Biochemist: The target is a bacterial JAB1/MPN/MOV34 metalloenzyme domain-containing protein.

Target sequence: MPATKELTLTQQIWDEISRHAAEAFPEECCGVILDHGKALEVRRCSNIQNTLHALDPETYRRTATTAYAMDPKELEAILQDAESRGTRIKAFYHSHPDHEAYFSEEDKAFATPFGEPTFPESIQIVISIYGRIVRRTLAFAWSDDKKDFVEIPLRKS

Starting minibinder: MRKLKFKPDVRVLAVLSANGYLAEIAKDDDGRYYLRIWNDDLDEFDSFEITEDEAKELFKSRFR

Computed backbone of the complex, before any changes:
Amino acid sequence: MPATKELTLTQQIWDEISRHAAEAFPEECCGVILDHGKALEVRRCSNIQNTLHALDPETYRRTATTAYAMDPKELEAILQDAESRGTRIKAFYHSHPDHEAYFSEEDKAFATPFGEPTFPESIQIVISIYGRIVRRTLAFAWSDDKKDFVEIPLRKS
Amino acid sequence: MRKLKFKPDVRVLAVLSANGYLAEIAKDDDGRYYLRIWNDDLDEFDSFEITEDEAKELFKSRFR
Repeated sequence: MPATKELTLTQQIWDEISRHAAEAFPEECCGVILDHGKALEVRRCSNIQNTLHALDPETYRRTATTAYAMDPKELEAILQDAESRGTRIKAFYHSHPDHEAYFSEEDKAFATPFGEPTFPESIQIVISIYGRIVRRTLAFAWSDDKKDFVEIPLRKS
Repeated sequence: MRKLKFKPDVRVLAVLSANGYLAEIAKDDDGRYYLRIWNDDLDEFDSFEITEDEAKELFKSRFR
């Protein structure tokens, strides 16, 4: 059996995603962590959920306080940059203001739009934050054996 | 692709940018797939029924 997957973040990366979550509070934040081989890089992404809610509230029933949607132009630019530099998408992150860290069925559905993960090697990070104070951060990875996301250890280096 | 005259009741699979326009790939309860593109002039999504293969190709095109 292969070893259990885990994610290690440096203090700098940990602080940056936590700061993003605190700055966005009481709205969800989101973004990407790129792996350049010798260093990780956080790329913040704008949460356009409020825009989508305003444009089509029957389809996008929740606001940015309880949902997120990455700005597609920003995400496309991040993906193109990563491809052009040969870097990997290490993780995606988002925050849950005033809620626990869990990877919801909605999160899973967006990660597997056709029944298979779009980024099977990328980790999903969920940041639980209450009153601008991060309370817990969890990581989830796709398991081919279980055909589902499973929680993995998250370590600070 | 044929533009629909009504708004289908859908679940969104992906939000994307098509030539700078807000767009989305969506699916209804019957398993039909749609491309929806925001129309600033009309303040509504223009909806087009697409096949599953077309939906997968549009989704994958974001990685090129």

All structures and binding outcomes here are computational predictions, and none has been measured.

The first step is R62F, in the binder's helix, where the arginine only grazes the target's L75, E76 and L79. What happens?

Structural biologist: It scores above the starting design and becomes the template. F62 lies against target P72, L75 and E76, and the binder's F63 also reaches L75. A ring probably covers this largely nonpolar patch better than a flexible, charged chain.

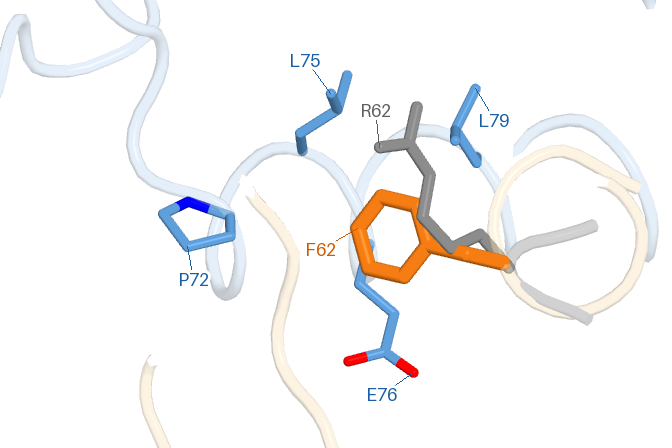
R62F near target P72, L75, E76 and L79, with the old side chain in gray, the new one in orange and target residues in blue. These views use one predicted model apiece and draw its polar contacts as dashes; the text goes by what most predictions agree on, which may be fewer bonds.

Biochemist: Next is L16M/G20W/R36E/R64K. Binder L16, G20 and R64 lightly touch target P72, K73 and E83, respectively, while R36, in the third strand, forms a salt bridge with target D56.

Structural biologist: The set scores far below the template. M16 and K64 keep their light contacts and binder K7 gains a hydrogen bond to target T59, but neither W20 nor E36 holds on to the target. Replacing D56's positive partner with an acid is a plausible cause, though the mutations aren't separated.

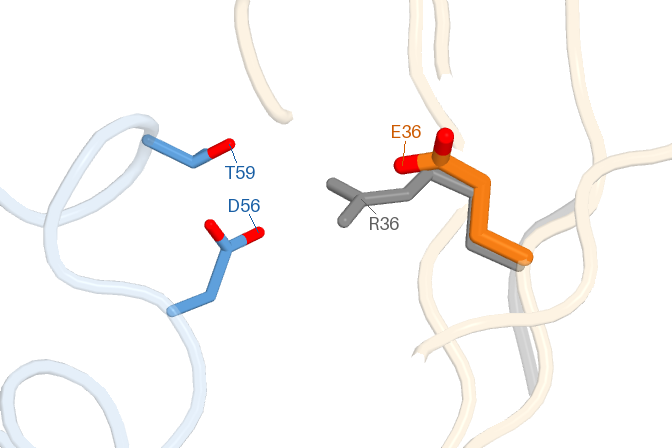
R36E with target D56 and T59.

Biochemist: What about L22F? That leucine, in the second strand, rests on target L52.

Structural biologist: It is predicted to be severely damaging. The phenylalanine meets target I48, L55 and P72 instead of L52. Reaching more residues doesn't ensure a better fit, and the ring may be too bulky here.

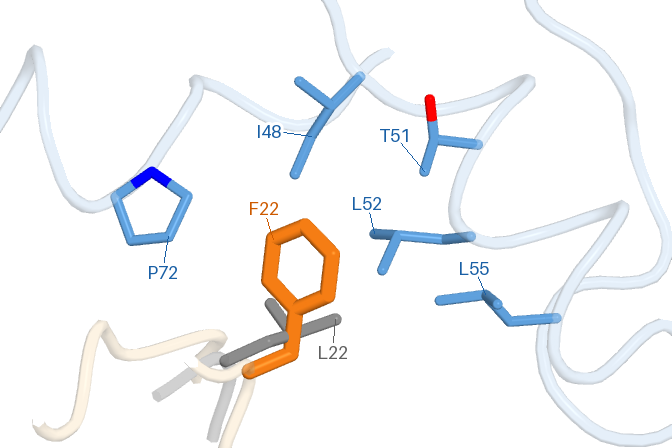
L22F among target I48, T51, L52, L55 and P72.

Biochemist: And S17A, in the first strand, where the serine sits against target P72 and K73?

Structural biologist: The calculation disfavors it. Alanine keeps both contacts, and binder R64 even gains a salt bridge to target E83, so the contacts don't explain the drop.

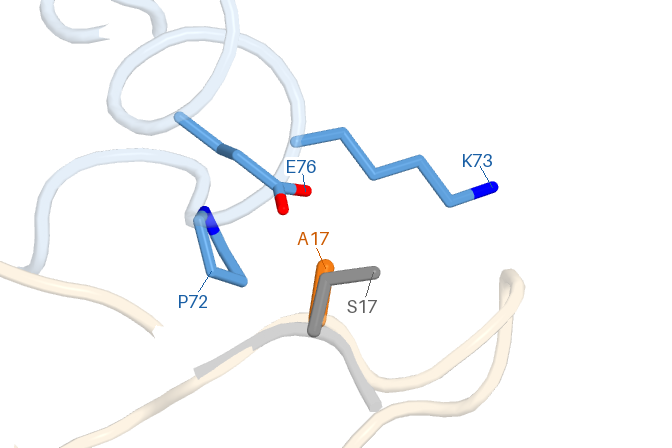
S17A beside target P72, K73 and E76.

Biochemist: Now K5R/V12F/V15I/F59Y. Binder K5 has no lasting partner. In the first strand, V12 touches target Y60, and V15 touches L52, Y60 and P72. The helix's F59 lies against target P113, F114 and T118.

Structural biologist: Together they are computed to be unfavorable. R5 stays free, F12 adds target T59, Y59 adds a hydrogen bond to T118, and binder R64 pairs with E83, but I15 loses L52. Larger side chains may crowd the strand's contact surface, although no single mutation can be blamed.

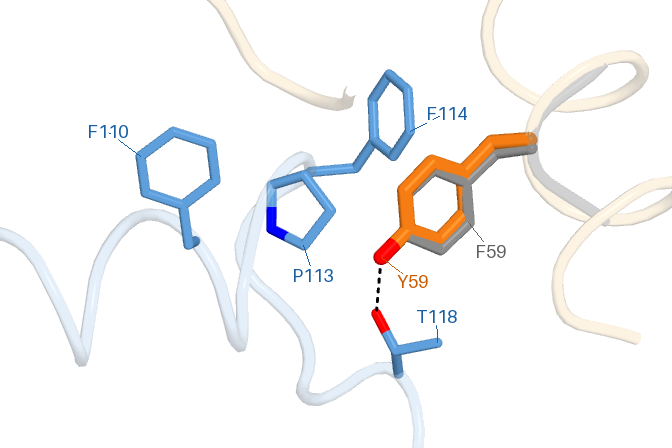
F59Y with target F110, P113, F114 and T118.

Biochemist: How does L42K fare, at a loop leucine that doesn't engage the target?

Structural biologist: It is predicted to be tolerated, scoring about level with the template, which stays as it is. The lysine finds no partner either, presumably why the added charge matters little.

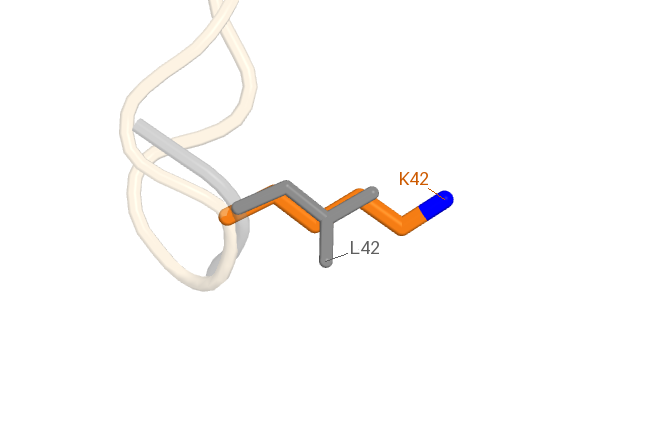
L42K, with no target residue near enough to draw.

Biochemist: Then L16T, where the first strand's leucine just brushes target P72?

Structural biologist: The score hardly moves, and the template is kept. Threonine brushes P72 too. Elsewhere, binder S17 gains a hydrogen bond to target E76 and R64 a salt bridge to E83, while F63 loses L75. Such a marginal contact apparently doesn't require leucine.

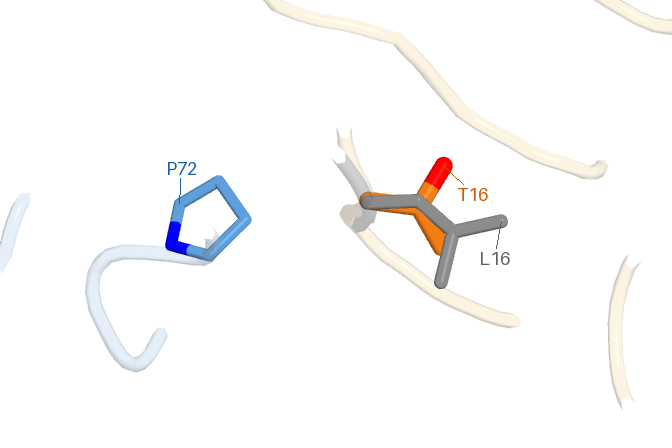
L16T next to target P72.

Biochemist: Consider E24L, in the second strand. The glutamate leans on target Y60 and hydrogen-bonds to it, but also lies near the like-charged D56.

Structural biologist: That scores below the template. Leucine still touches Y60 but cannot hydrogen-bond with its side chain. The bond seems to be worth more than any relief from repulsion.

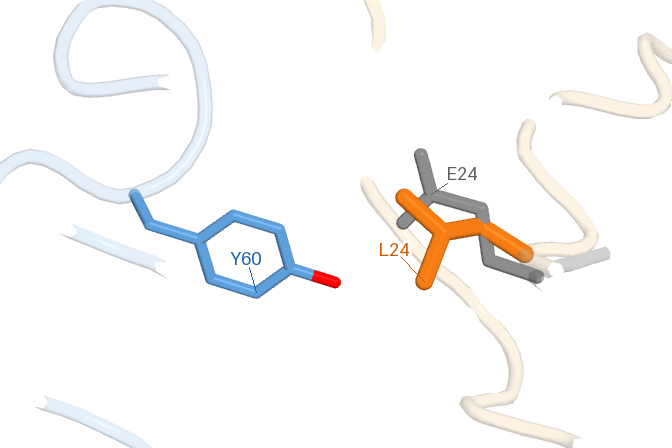
E24L beside target Y60.

Biochemist: What does F62L do? The helix's phenylalanine currently covers target P72, L75 and E76.

Structural biologist: It is disfavored by the calculation. Leucine gives up that patch and only skims target L79. Being hydrophobic appears insufficient here, and the ring's reach and broad face probably matter.

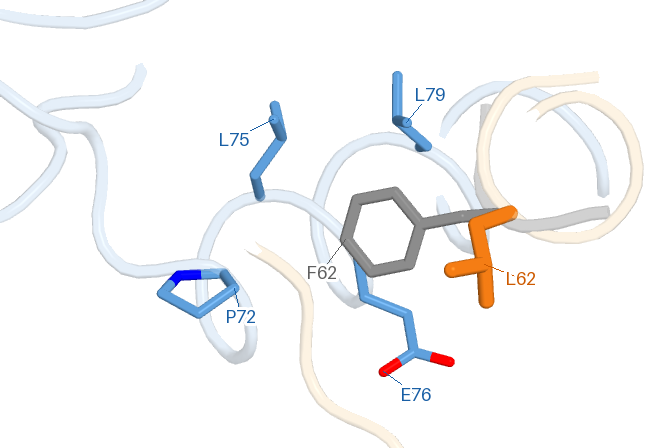
F62L with target P72, L75, E76 and L79.

Biochemist: And E24I, replacing the glutamate that touches and hydrogen-bonds to target Y60, close to D56?

Structural biologist: The change is computed to be unfavorable. Isoleucine stays against Y60 without the hydrogen bond. Binder R36 gains a hydrogen bond to target T59 and F45 reaches L55, but these don't compensate. As with leucine, the missing polar link is the likely cost.

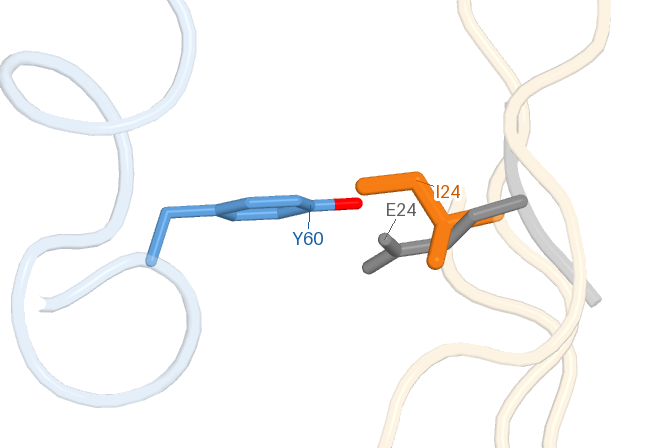
E24I beside target Y60.

Biochemist: Next, L13F, at a first-strand leucine nestled against target P113 and F114.

Structural biologist: It is predicted to be damaging. The ring keeps both partners, but the binder's F62 loses target P72 and E76. Extra bulk here may dislodge that useful helix contact.

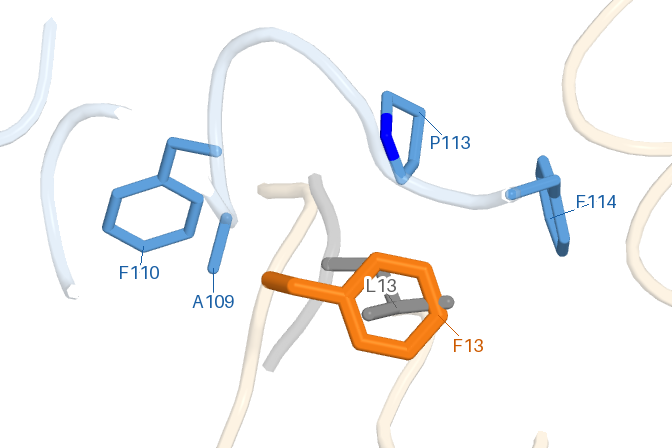
L13F near target A109, F110, P113 and F114.

Biochemist: How about K3Y/L16I/D40E/F63L? Binder K3 and D40 are loop residues without stable partners, L16 grazes target P72, and the helix's F63 contacts target L75, T118 and F119.

Structural biologist: The calculation favors this set, and all four mutations enter the template. Y3 and E40 remain unengaged, I16 still grazes P72, and L63 keeps T118 and F119 while letting go of L75. Leucine might fit more easily beside F62, or isoleucine might suit the strand, but the contacts show no clear cause and no mutation can take the credit alone.

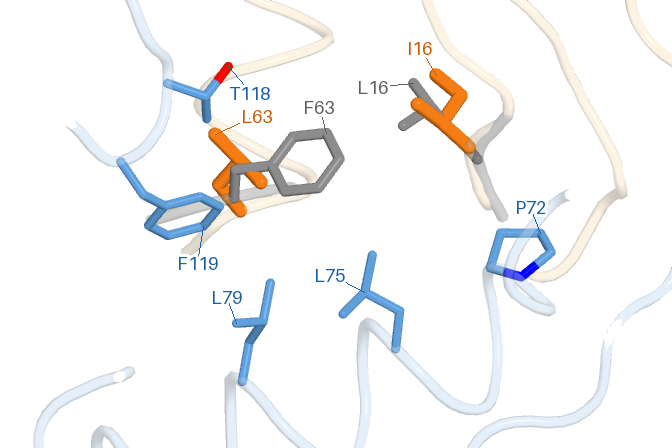
F63L and L16I with target P72, L75, L79, T118 and F119.

Biochemist: Then comes A14M/I16L/A18P/F62R. In the first strand, A14 and I16 make faint contact with target F110 and P72, respectively, and A18 has no regular partner. F62 lies over target P72, L75 and E76.

Structural biologist: This is computed to be highly unfavorable. M14 and L16 keep the faint contacts, P18 makes none, and binder L13 picks up target P113. R62 trades the ring's packing for a salt bridge with E76. Undoing the first step probably hurts, and proline may disrupt the strand's backbone hydrogen bonding, but their shares are unknown.

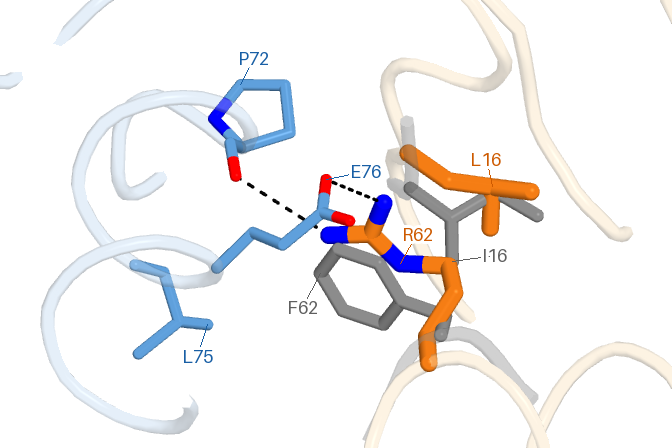
F62R and I16L with target P72, L75 and E76.

Biochemist: What of E24D? In this template, the glutamate touches target Y60 and hydrogen-bonds to it.

Structural biologist: It is predicted to be advantageous and is carried forward. Aspartate keeps the hydrogen bond without lying against the ring. Binder F45 now reaches Y60, while S17 loses target K73. The shorter acid may leave room for F45 while preserving the bond that leucine and isoleucine lack.

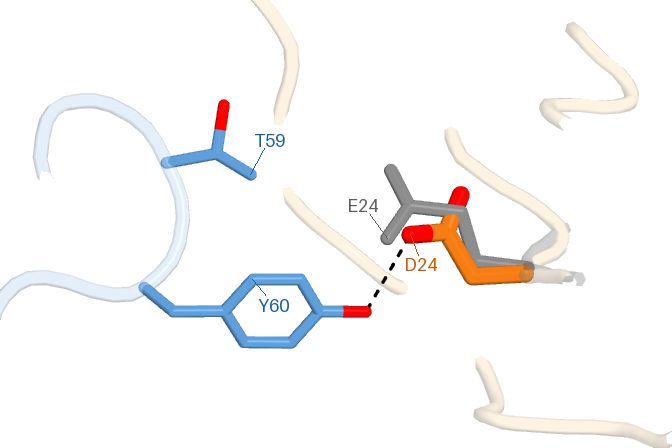
E24D with target T59 and Y60.

Biochemist: And F6E, at a loop position with no persistent target contact?

Structural biologist: The calculation is essentially indifferent, so the template stands. E6 has no partner either. The neighboring K7 loses a salt bridge to target E58, which suggests that pairing is dispensable.

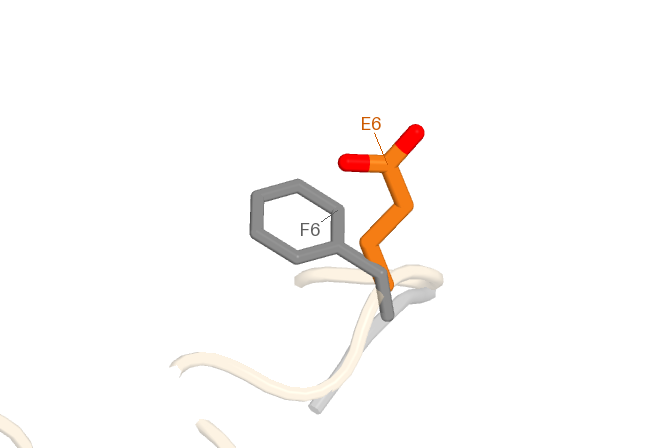
F6E, with no target residue within drawing range.

Biochemist: E44K reverses a charge in the fourth strand, where the glutamate doesn't engage the target. Does it matter?

Structural biologist: It scores about the same and isn't adopted. The lysine also stays clear of the target, so the charge here probably has little bearing on the interface.

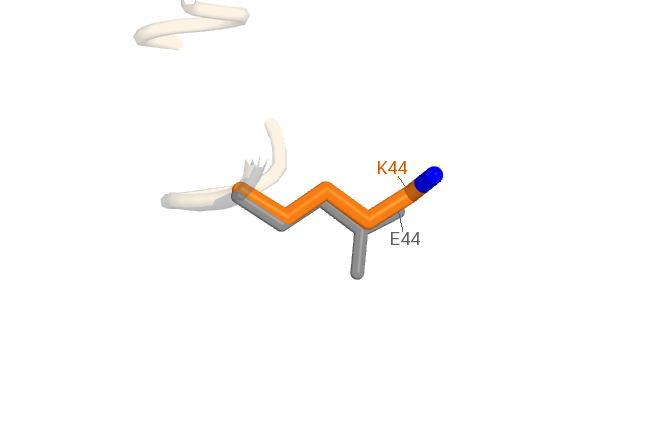
E44K, with no target residue close enough to show.

Biochemist: What about S17L, with the serine now resting on target P72 alone?

Structural biologist: Leucine is predicted to be tolerated, with no real gain, and serine stays. L17 touches both P72 and K73, but binder G20 loses its backbone hydrogen bond to K73. The two effects may cancel.

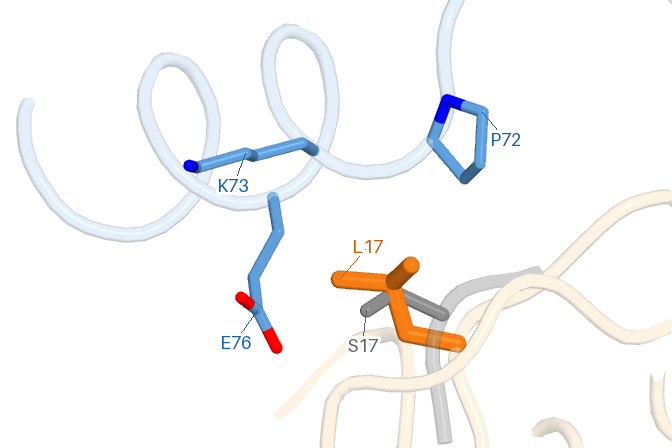
S17L beside target P72, K73 and E76.

Biochemist: And I16A, where the isoleucine makes only glancing contact with target P72?

Structural biologist: It scores below the template. Alanine retains that contact and binder L13 gains target F114, but L22 and F62 both lose P72, and G20 loses its bond to K73. Since threonine could stand in for leucine earlier, alanine may be too small, or too poor a strand former, to support the surrounding contacts.

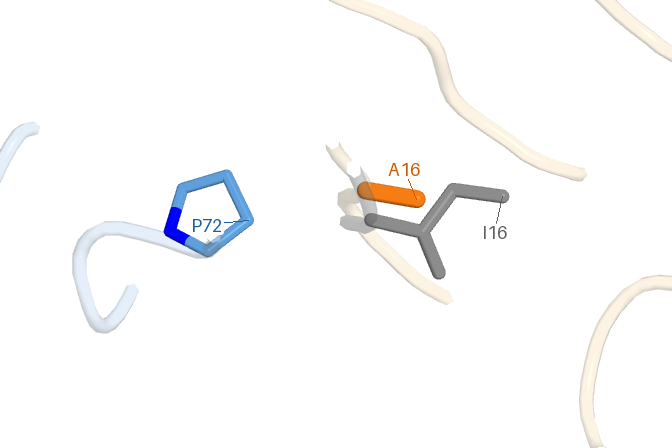
I16A next to target P72.

Biochemist: Which design comes out best overall?

Structural biologist: The template carrying K3Y/L16I/E24D/D40E/R62F/F63L. It scores far above the starting design, and its interface is predicted with confidence.

Final sequence: MRYLKFKPDVRVLAVISANGYLADIAKDDDGRYYLRIWNEDLDEFDSFEITEDEAKELFKSFLR

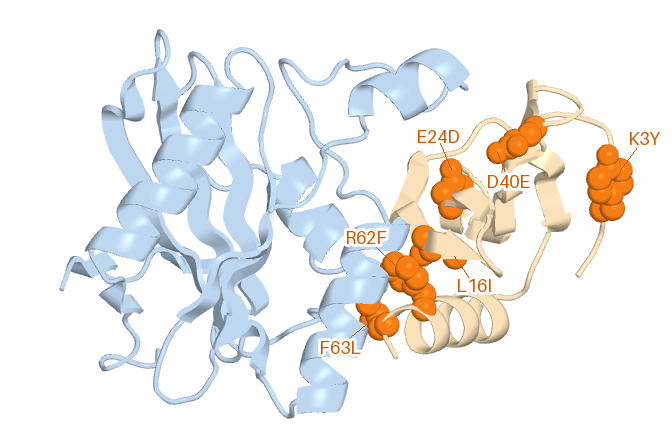
The whole final complex, with the target in pale blue, the binder in pale orange and side chains that differ from the start as orange spheres.

Biochemist: So what does this target want from a binder?

Structural biologist: The predictions favor a broad nonpolar surface with a few well-placed polar links. On the binder's helix, they favor phenylalanine at 62, over target P72, L75 and E76. Beside it, L63 meets target L79, T118 and F119, and F59 meets P113, F114 and T118, while binder Y33, A55 and K56 also contact F114.

On the sheet, modest aliphatic side chains appear to suit: V12, V15 and L22 cover the target's L52, Y60 and P72. Binder W38 adds contact with target L55, and F45 with D56 and Y60. Position 24 does best with a short acid that hydrogen-bonds to Y60. Binder K7 and R36 supply positive charge for target D56, and G20's backbone bonds to K73. Several of these positions are never varied alone, so their preferences are less certain.

The calculations argue against phenylalanine at 13 or 22, leucine or isoleucine at 24, leucine or arginine at 62, and alanine at 16 or 17. An acid at 36 and proline at 18 are suspect, though seen only in combinations. Positions 6, 42 and 44, which don't engage the target, accept charge changes with little predicted effect.